Target, ER membrane complex subunit 8 from Perkinsus: MAPTRQTFTLEAYAKPQLHAVKHQQDDVIGVLLGTSEDTVTEAVPLFHCGIVGTPVMKLGLSLVDAYCQKKELKVVALYTSAAKPTPVVRQMATALGKYSAVIIYCMQVRSKKVTMVGYSPDGLRKDSPDCSVAAPEGADEKVVEMISAASYADLYDLDDHLHDPSRDIFDNNLAGAE

Starting design, a 76-residue minibinder: GRPRMTLRARPLSDTEVEFILFTENARGRKYRWRFRERASPEVIAALRAADGRPEKVPIELLPQIEYPPNLESLPN

Predicted structure:
């Protein structure tokens, strides 16, 4: 049941990459939201600390759920900068799987380009073709521009918010995104 | 930097626990985040034996994520 293609807005495509660049020493985790399983319109960065207990995970997912209910969105995928799904990411996918199946995207950086490698919710690649992503024309070049401009400096995640509630993780627009 | 984050559990009954997350920003301002969960009596007893320190309880005994919970947050 791997999707043939999920279509990303520029902001949803860029945010996971900026999140990873901001925290190169850690594995980052976040969620991808959309109005349908084929479309990704928002990304919500959650963790960069690498230490996530079950209660803090529940806090993060419940905040995401409240936002999704308010905005009529759903979680359609998880992302991580780890090369393969980690136990924490698989646990999160399992928790979300009670309500919807989610794809796990693992990011790899090659030649200044991120490749999104899709995994099934259980953390294994399916026998069918890998999940593929579609991004707007010129998106990779725009992401490089955003990185060069240090646009990630104002990209906060839930870890940041819990340490400073003024750091909003929802409804954040990136500079330079259309 | 490592986040300054401490999680504590306060059993409210044989079946309910309040988690309190203490955080501190770089300026030293402190925040408390509270949320309540149902838990088995076995988990409650384990949390009491661990003096409210969830990191000392085996992860398989802690409540699974139950979505969506009710949350309240209280700064400072």
């Amino acid at each position: 049941m791997a999707p043939t293609r999920q279509t990303f807005t520029l902001e949803a495509y860029a945010k996971p990459q900026l999140h990873a660049v901001k925290h190169q020493q850690d594995d980052v985790i976040g969620v991808l939201l959309g109005t349908s399983e084929d479309t990704v319109t928002e990304a919500v960065p959650l963790f960069h600390c690498g230490i996530v207990g079950t209660p803090v995970m529940k806090l993060g997912l419940s905040l995401v759920d409240a936002y999704c209910q308010k905005k009529e969105l759903k979680v359609v995928a998880l992302y991580t900068s780890a090369a393969k799904p980690t136990p924490v990411v698989r646990q999160m996918a399992t928790a979300l799987g009670k309500y919807s199946a989610v794809i796990i995207y693992c990011m790899q950086v090659r030649s200044k380009k991120v490749t999104m490698v899709g995994y099934s919710p259980d953390g294994l690649r399916k026998d069918s073709p890998d999940c593929s992503v579609a991004a707007p024309e010129g998106a990779d070049e725009k992401v490089v521009e955003m990185i060069s401009a240090a646009s990630y400096a104002d990209l906060y995640d839930l870890d940041d918010h819990l340490h400073d509630p003024s750091r909003d993780i929802f409804d954040n627009n990136l500079a330079g995104a259309e | 930097g490592r986040p300054r984050m401490t999680l504590r559990a306060r059993p409210l009954s044989d079946t309910e626990v309040e988690f309190i997350l203490f955080t501190e920003n770089a300026r030293g301002r402190k925040y408390r985040w509270r949320f309540r969960e149902r838990a088995s009596p076995e988990v409650i007893a384990a949390l009491r034996a661990a003096d409210g320190r969830p990191e000392k309880v085996p992860i398989e005994l802690l409540p699974q994520i139950e979505y969506p919970p009710n949350l309240e947050s209280l700064p400072n």

The site is mostly helical. One target stretch presents nonpolar Pro55, Val56 and Leu59 alongside Lys58 and Ser62, and another contributes Leu162, His163 and Pro165. All structures and outcomes here come from computation, not from experiment.

## Candidate 1: P63E

Binder Pro63, in the second helix, has no stable contact with the target. What does glutamate do here?

Prediction: The change is expected to enhance affinity and enters the baseline. The binder shifts, and its Glu63 makes a backbone hydrogen bond to target Lys58 and rests against Gln91. Binder Tyr67 replaces Ile65 against the lysine. Removing proline's ring may free the backbone to adopt this arrangement.

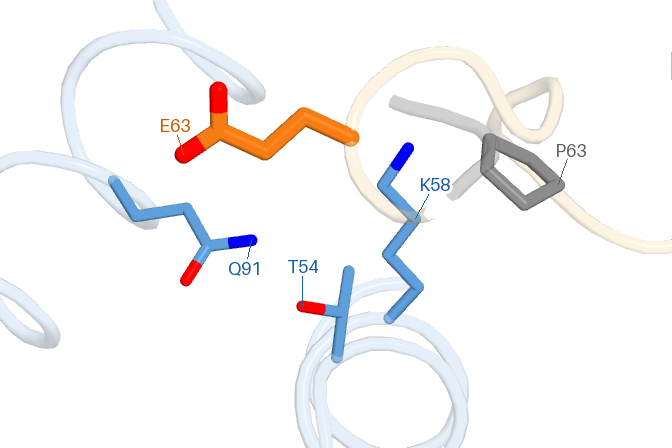
P63E near target Thr54, Lys58 and Gln91 (blue), with the old binder overlaid on the new pose, the old side chain gray and the new one orange. Only one of the repeated predictions is pictured each time, with dashes for its possible hydrogen bonds; the text counts only contacts that most of the models share.

## Candidate 2: M5Q

On the first strand, binder Met5 touches target Val52, Leu162 and His163. How does glutamine compare?

Prediction: Predicted affinity falls, so methionine stays. Glutamine still reaches target Val52 and His163 but loses Leu162. Its polar amide probably suits this nonpolar patch less well.

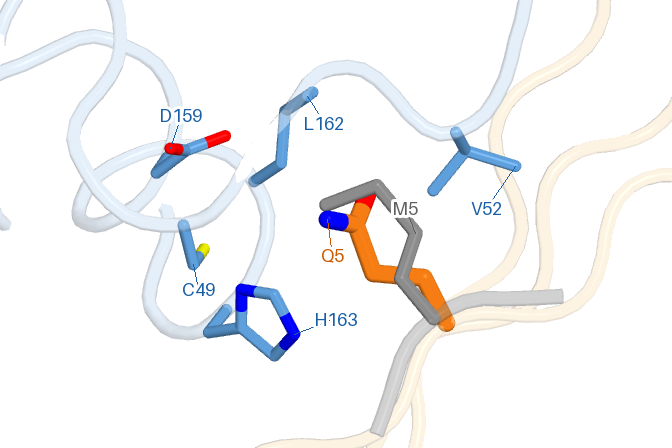
M5Q with target Val52, Leu162 and His163.

## Candidate 3: T23Y

Binder Thr23, on the second strand, lies against target Leu162 and His163 and hydrogen-bonds to the Leu162 backbone. What happens with tyrosine?

Prediction: The candidate underperforms badly in silico and is dropped. No reliable pose emerges, so its contacts are unknown. A large ring plausibly cannot fit where threonine holds its hydroxyl close to the target backbone.

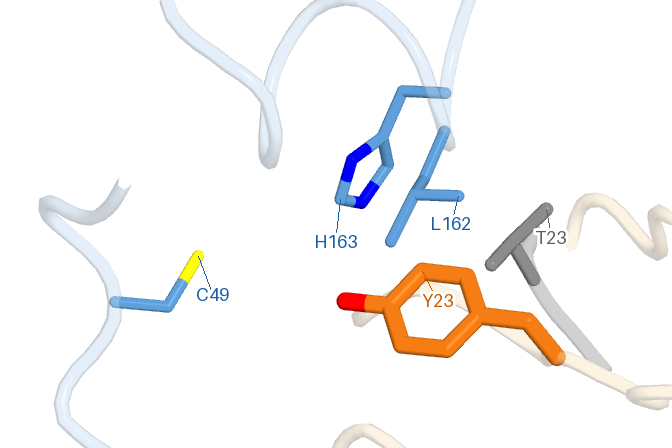
T23Y with target Cys49, Leu162 and His163.

## Candidate 4: R4Y

Binder Arg4, on the first strand, forms a backbone hydrogen bond to target His163. How does tyrosine fare?

Prediction: It is predicted to impair binding severely, and arginine is retained. The binder cannot be placed with confidence. Since tyrosine has the same backbone groups, the original contact does not explain the loss.

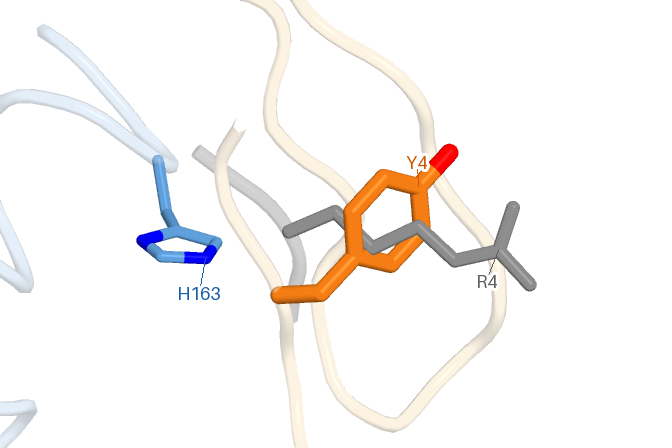
R4Y beside target His163.

## Candidate 5: F35I

From the third strand, binder Phe35 covers target Pro55 and Leu59. What follows from a change to isoleucine?

Prediction: This is expected to reduce affinity and is not kept. Isoleucine touches only target Leu59, suggesting that a nonpolar side chain here also needs enough reach to span both residues.

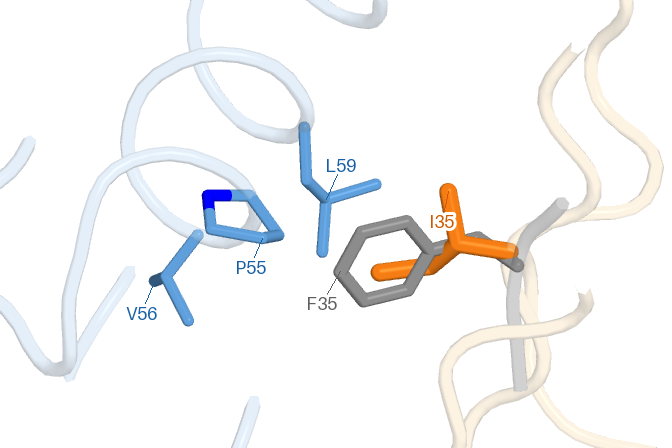
F35I with target Pro55, Val56 and Leu59.

## Candidate 6: Y67I

Tyr67, in a binder loop, leans on target Lys58. What is the effect of isoleucine?

Prediction: The candidate outperforms the baseline in silico and replaces it. Isoleucine meets target Ser62, while binder Leu21 and Glu63 lose their packing against target Val56 and Gln91, respectively. These contacts do not readily account for the gain.

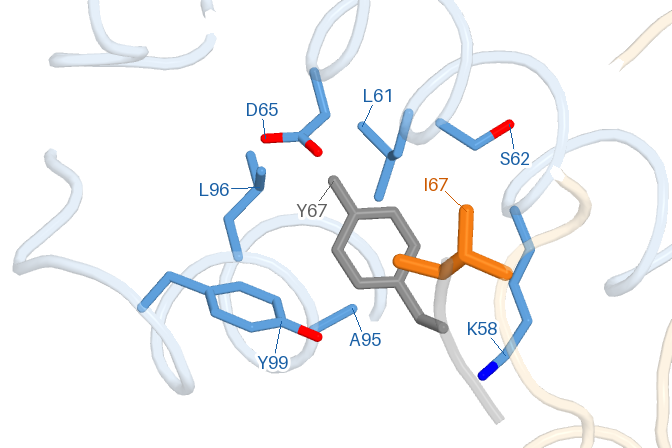
Y67I among target residues including Lys58, Leu61 and Ser62.

## Candidate 7: R27E

Binder Arg27 sits in a loop without a lasting target contact. Does reversing its charge matter?

Prediction: Predicted affinity is about the same, and the baseline keeps arginine. Binder Leu21 regains target Val56, but glutamate finds no steady partner either, which probably explains why the charge matters little.

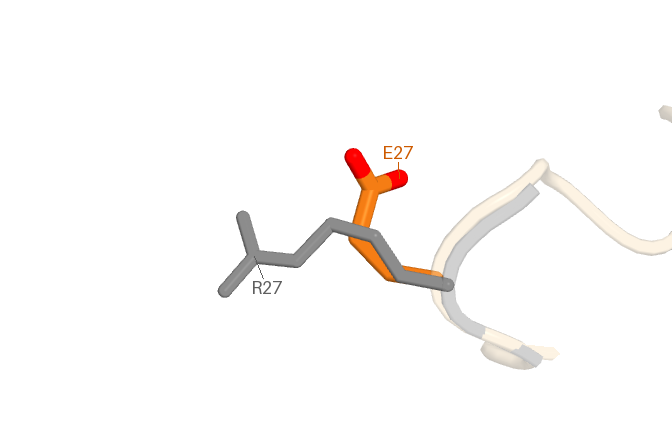
R27E, with no target residue near enough to draw.

## Candidate 8: S73L

Ser73, another binder loop residue, also lacks a consistent target contact. What does leucine do?

Prediction: It is predicted to improve binding and is carried forward. Leucine reaches target Pro165, and binder Leu21 again touches target Val56. Covering the proline ring likely extends the nonpolar interface.

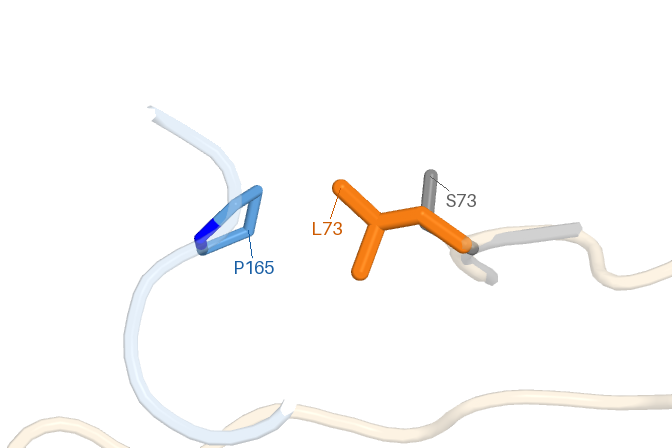
S73L beside target Pro165.

## Candidate 9: I67Y

Binder Ile67 now contacts target Pro55, Lys58 and Leu59, with a backbone hydrogen bond to Ser62. What if tyrosine returns to this loop?

Prediction: The reversal is predicted to be harmless but offers no gain, so isoleucine stays. Tyrosine lies against target Lys58, Leu61 and Ser62, perhaps trading one set of contacts for a comparable one. Isoleucine's earlier advantage may depend on context, as the baseline now includes S73L.

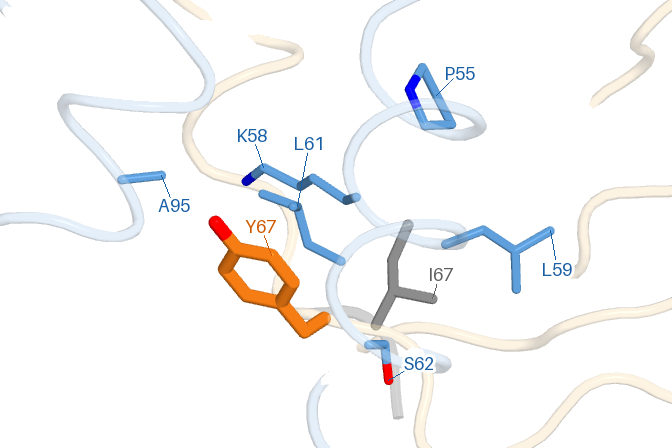
I67Y with target Pro55, Lys58, Leu59, Leu61 and Ser62.

## Candidate 10: F35Y

Binder Phe35 still spans target Pro55 and Leu59. How does adding a hydroxyl to its ring play out?

Prediction: The change is predicted to be harmful and is left out. Tyrosine keeps target Leu59 and hydrogen-bonds to the Pro55 backbone, but no longer packs against that proline. Binder Leu21 also loses target Val56. As with isoleucine, lost packing on the proline seems costly, and the new bond apparently cannot compensate.

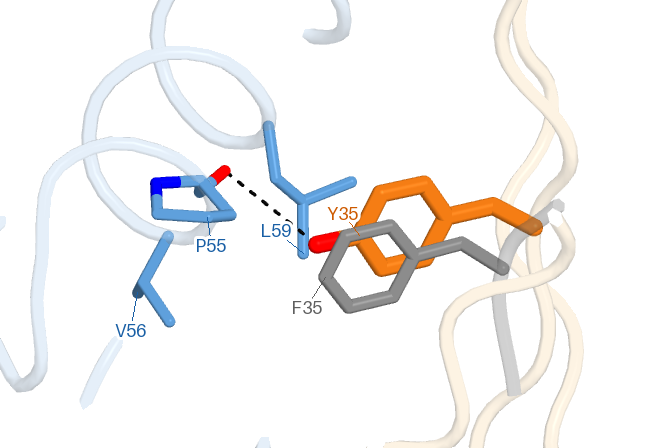
F35Y with target Pro55, Val56 and Leu59.

## Candidate 11: L21F

On the second strand, binder Leu21 bridges target Val56 and Leu162. How does phenylalanine compare?

Prediction: Predicted affinity falls sharply, so leucine remains. The ring contacts target Val56 and Leu59 but misses Leu162. Binder Leu7 loses target Val56, and binder Phe35 loses target Pro55. The extra bulk probably disrupts a closely fitted cluster.

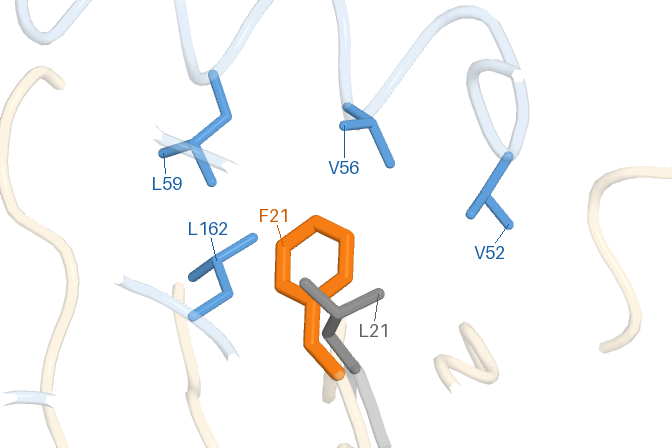
L21F amid target Val52, Val56, Leu59 and Leu162.

## Candidate 12: T6W

Binder Thr6, on the first strand, only grazes target Val52. What comes of a much larger tryptophan?

Prediction: The candidate roughly matches the baseline in silico and is not adopted. Tryptophan makes the same marginal contact. Side chains alternate sides along a strand, so this one likely points away from the binding face.

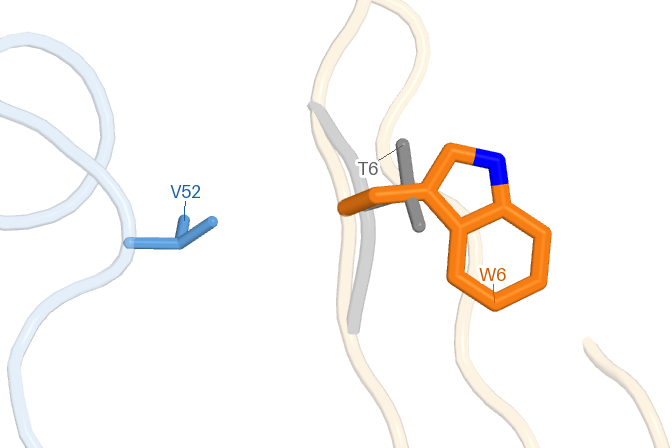
T6W near target Val52.

## Candidate 13: F19V

Binder Phe19, on the second strand, rests on target Pro55. What happens with valine?

Prediction: A large reduction in affinity is expected, and phenylalanine is kept. Valine has no stable target contact, and target Val56 loses binder Leu7 while gaining binder Met5. Valine is probably too short to reach the proline.

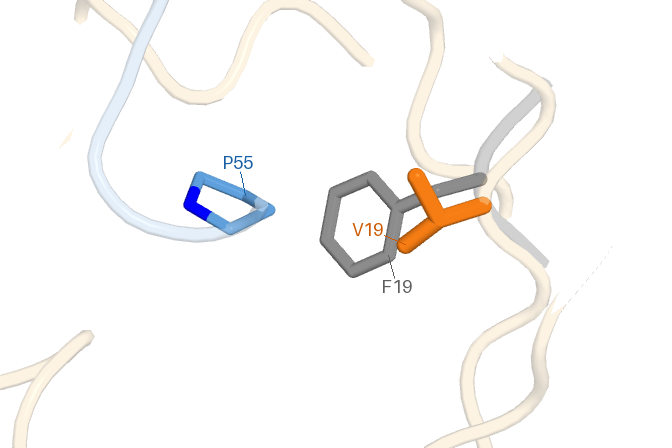
F19V near target Pro55.

## Candidate 14: E37G

Binder Glu37, on the third strand, has no regular partner on the target. What does removing its side chain do?

Prediction: Predicted affinity rises, and glycine joins the baseline. It has no steady contact either, and binder Ile67 loses target Lys58. The contacts leave this gain unexplained.

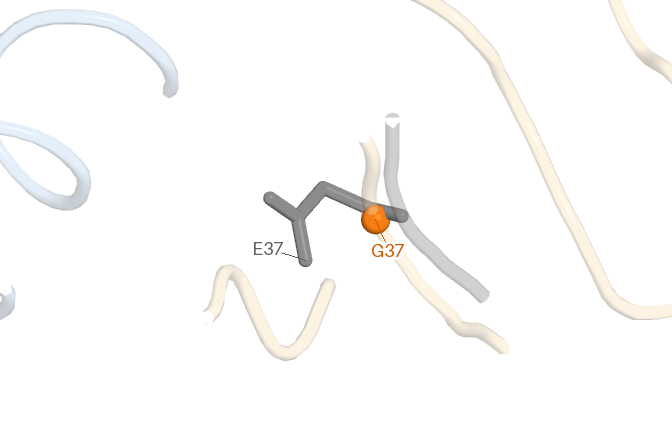
E37G, with no target residue within drawing range.

## Candidate 15: I65A

Ile65, in a binder loop, makes a backbone hydrogen bond to target Lys58. How does alanine fare?

Prediction: Affinity is expected to stay about level, so the baseline stands. The hydrogen bond persists, presumably because it does not need the larger side chain. Binder Leu62 picks up target Pro55 and binder Ile67 regains target Lys58, while binder Pro3 loses target His163.

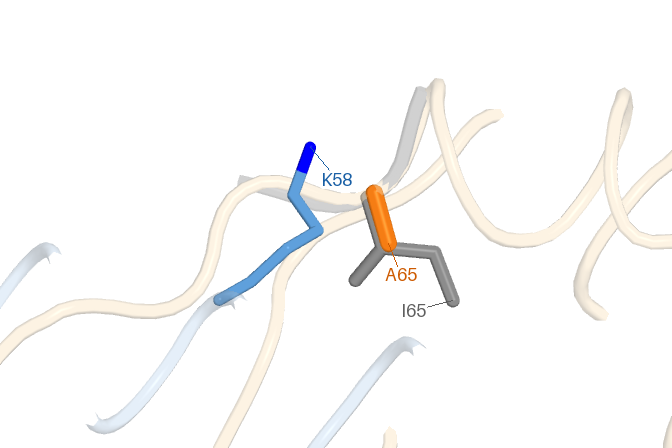
I65A beside target Lys58.

## The resulting design

The best design overall carries E37G/P63E/Y67I/S73L. It far outperforms the start in silico, and its interface is modelled with confidence.

Final sequence: GRPRMTLRARPLSDTEVEFILFTENARGRKYRWRFRGRASPEVIAALRAADGRPEKVPIELLEQIEIPPNLELLPN

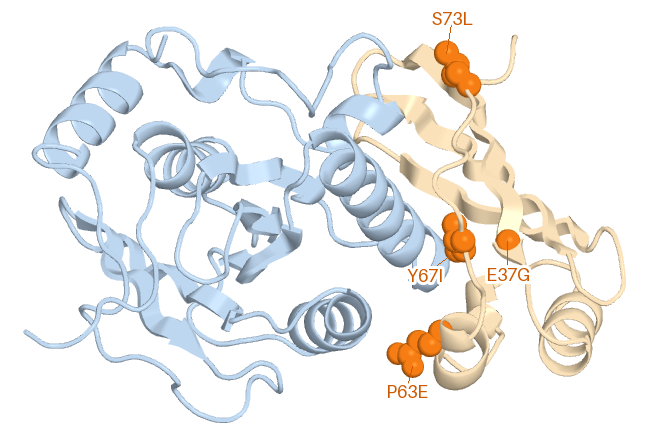
The final complex, with the target pale blue, the binder pale orange and side chains that differ from the start as orange spheres.

## What this target wants

The predictions favor a fitted nonpolar surface over target Pro55, Val56, Leu59 and Leu162. On the binder, that means phenylalanines at 19 and 35 to reach the proline, leucine at 21 to bridge the two target stretches, and methionine at 5. Binder Thr23 and the untested Trp33 hydrogen-bond to the backbone of target Leu162.

Around this core, the predictions favor glutamate over proline at binder position 63, leucine at 73 against target Pro165 and, for unclear reasons, glycine at 37. Isoleucine at 67 does at least as well as tyrosine, while binder positions 6, 27 and 65 tolerate the changes tried.

They argue against aromatic bulk at binder positions 21 and 23, shorter side chains at 19 and 35, added polarity at 5 and 35, and tyrosine in place of Arg4.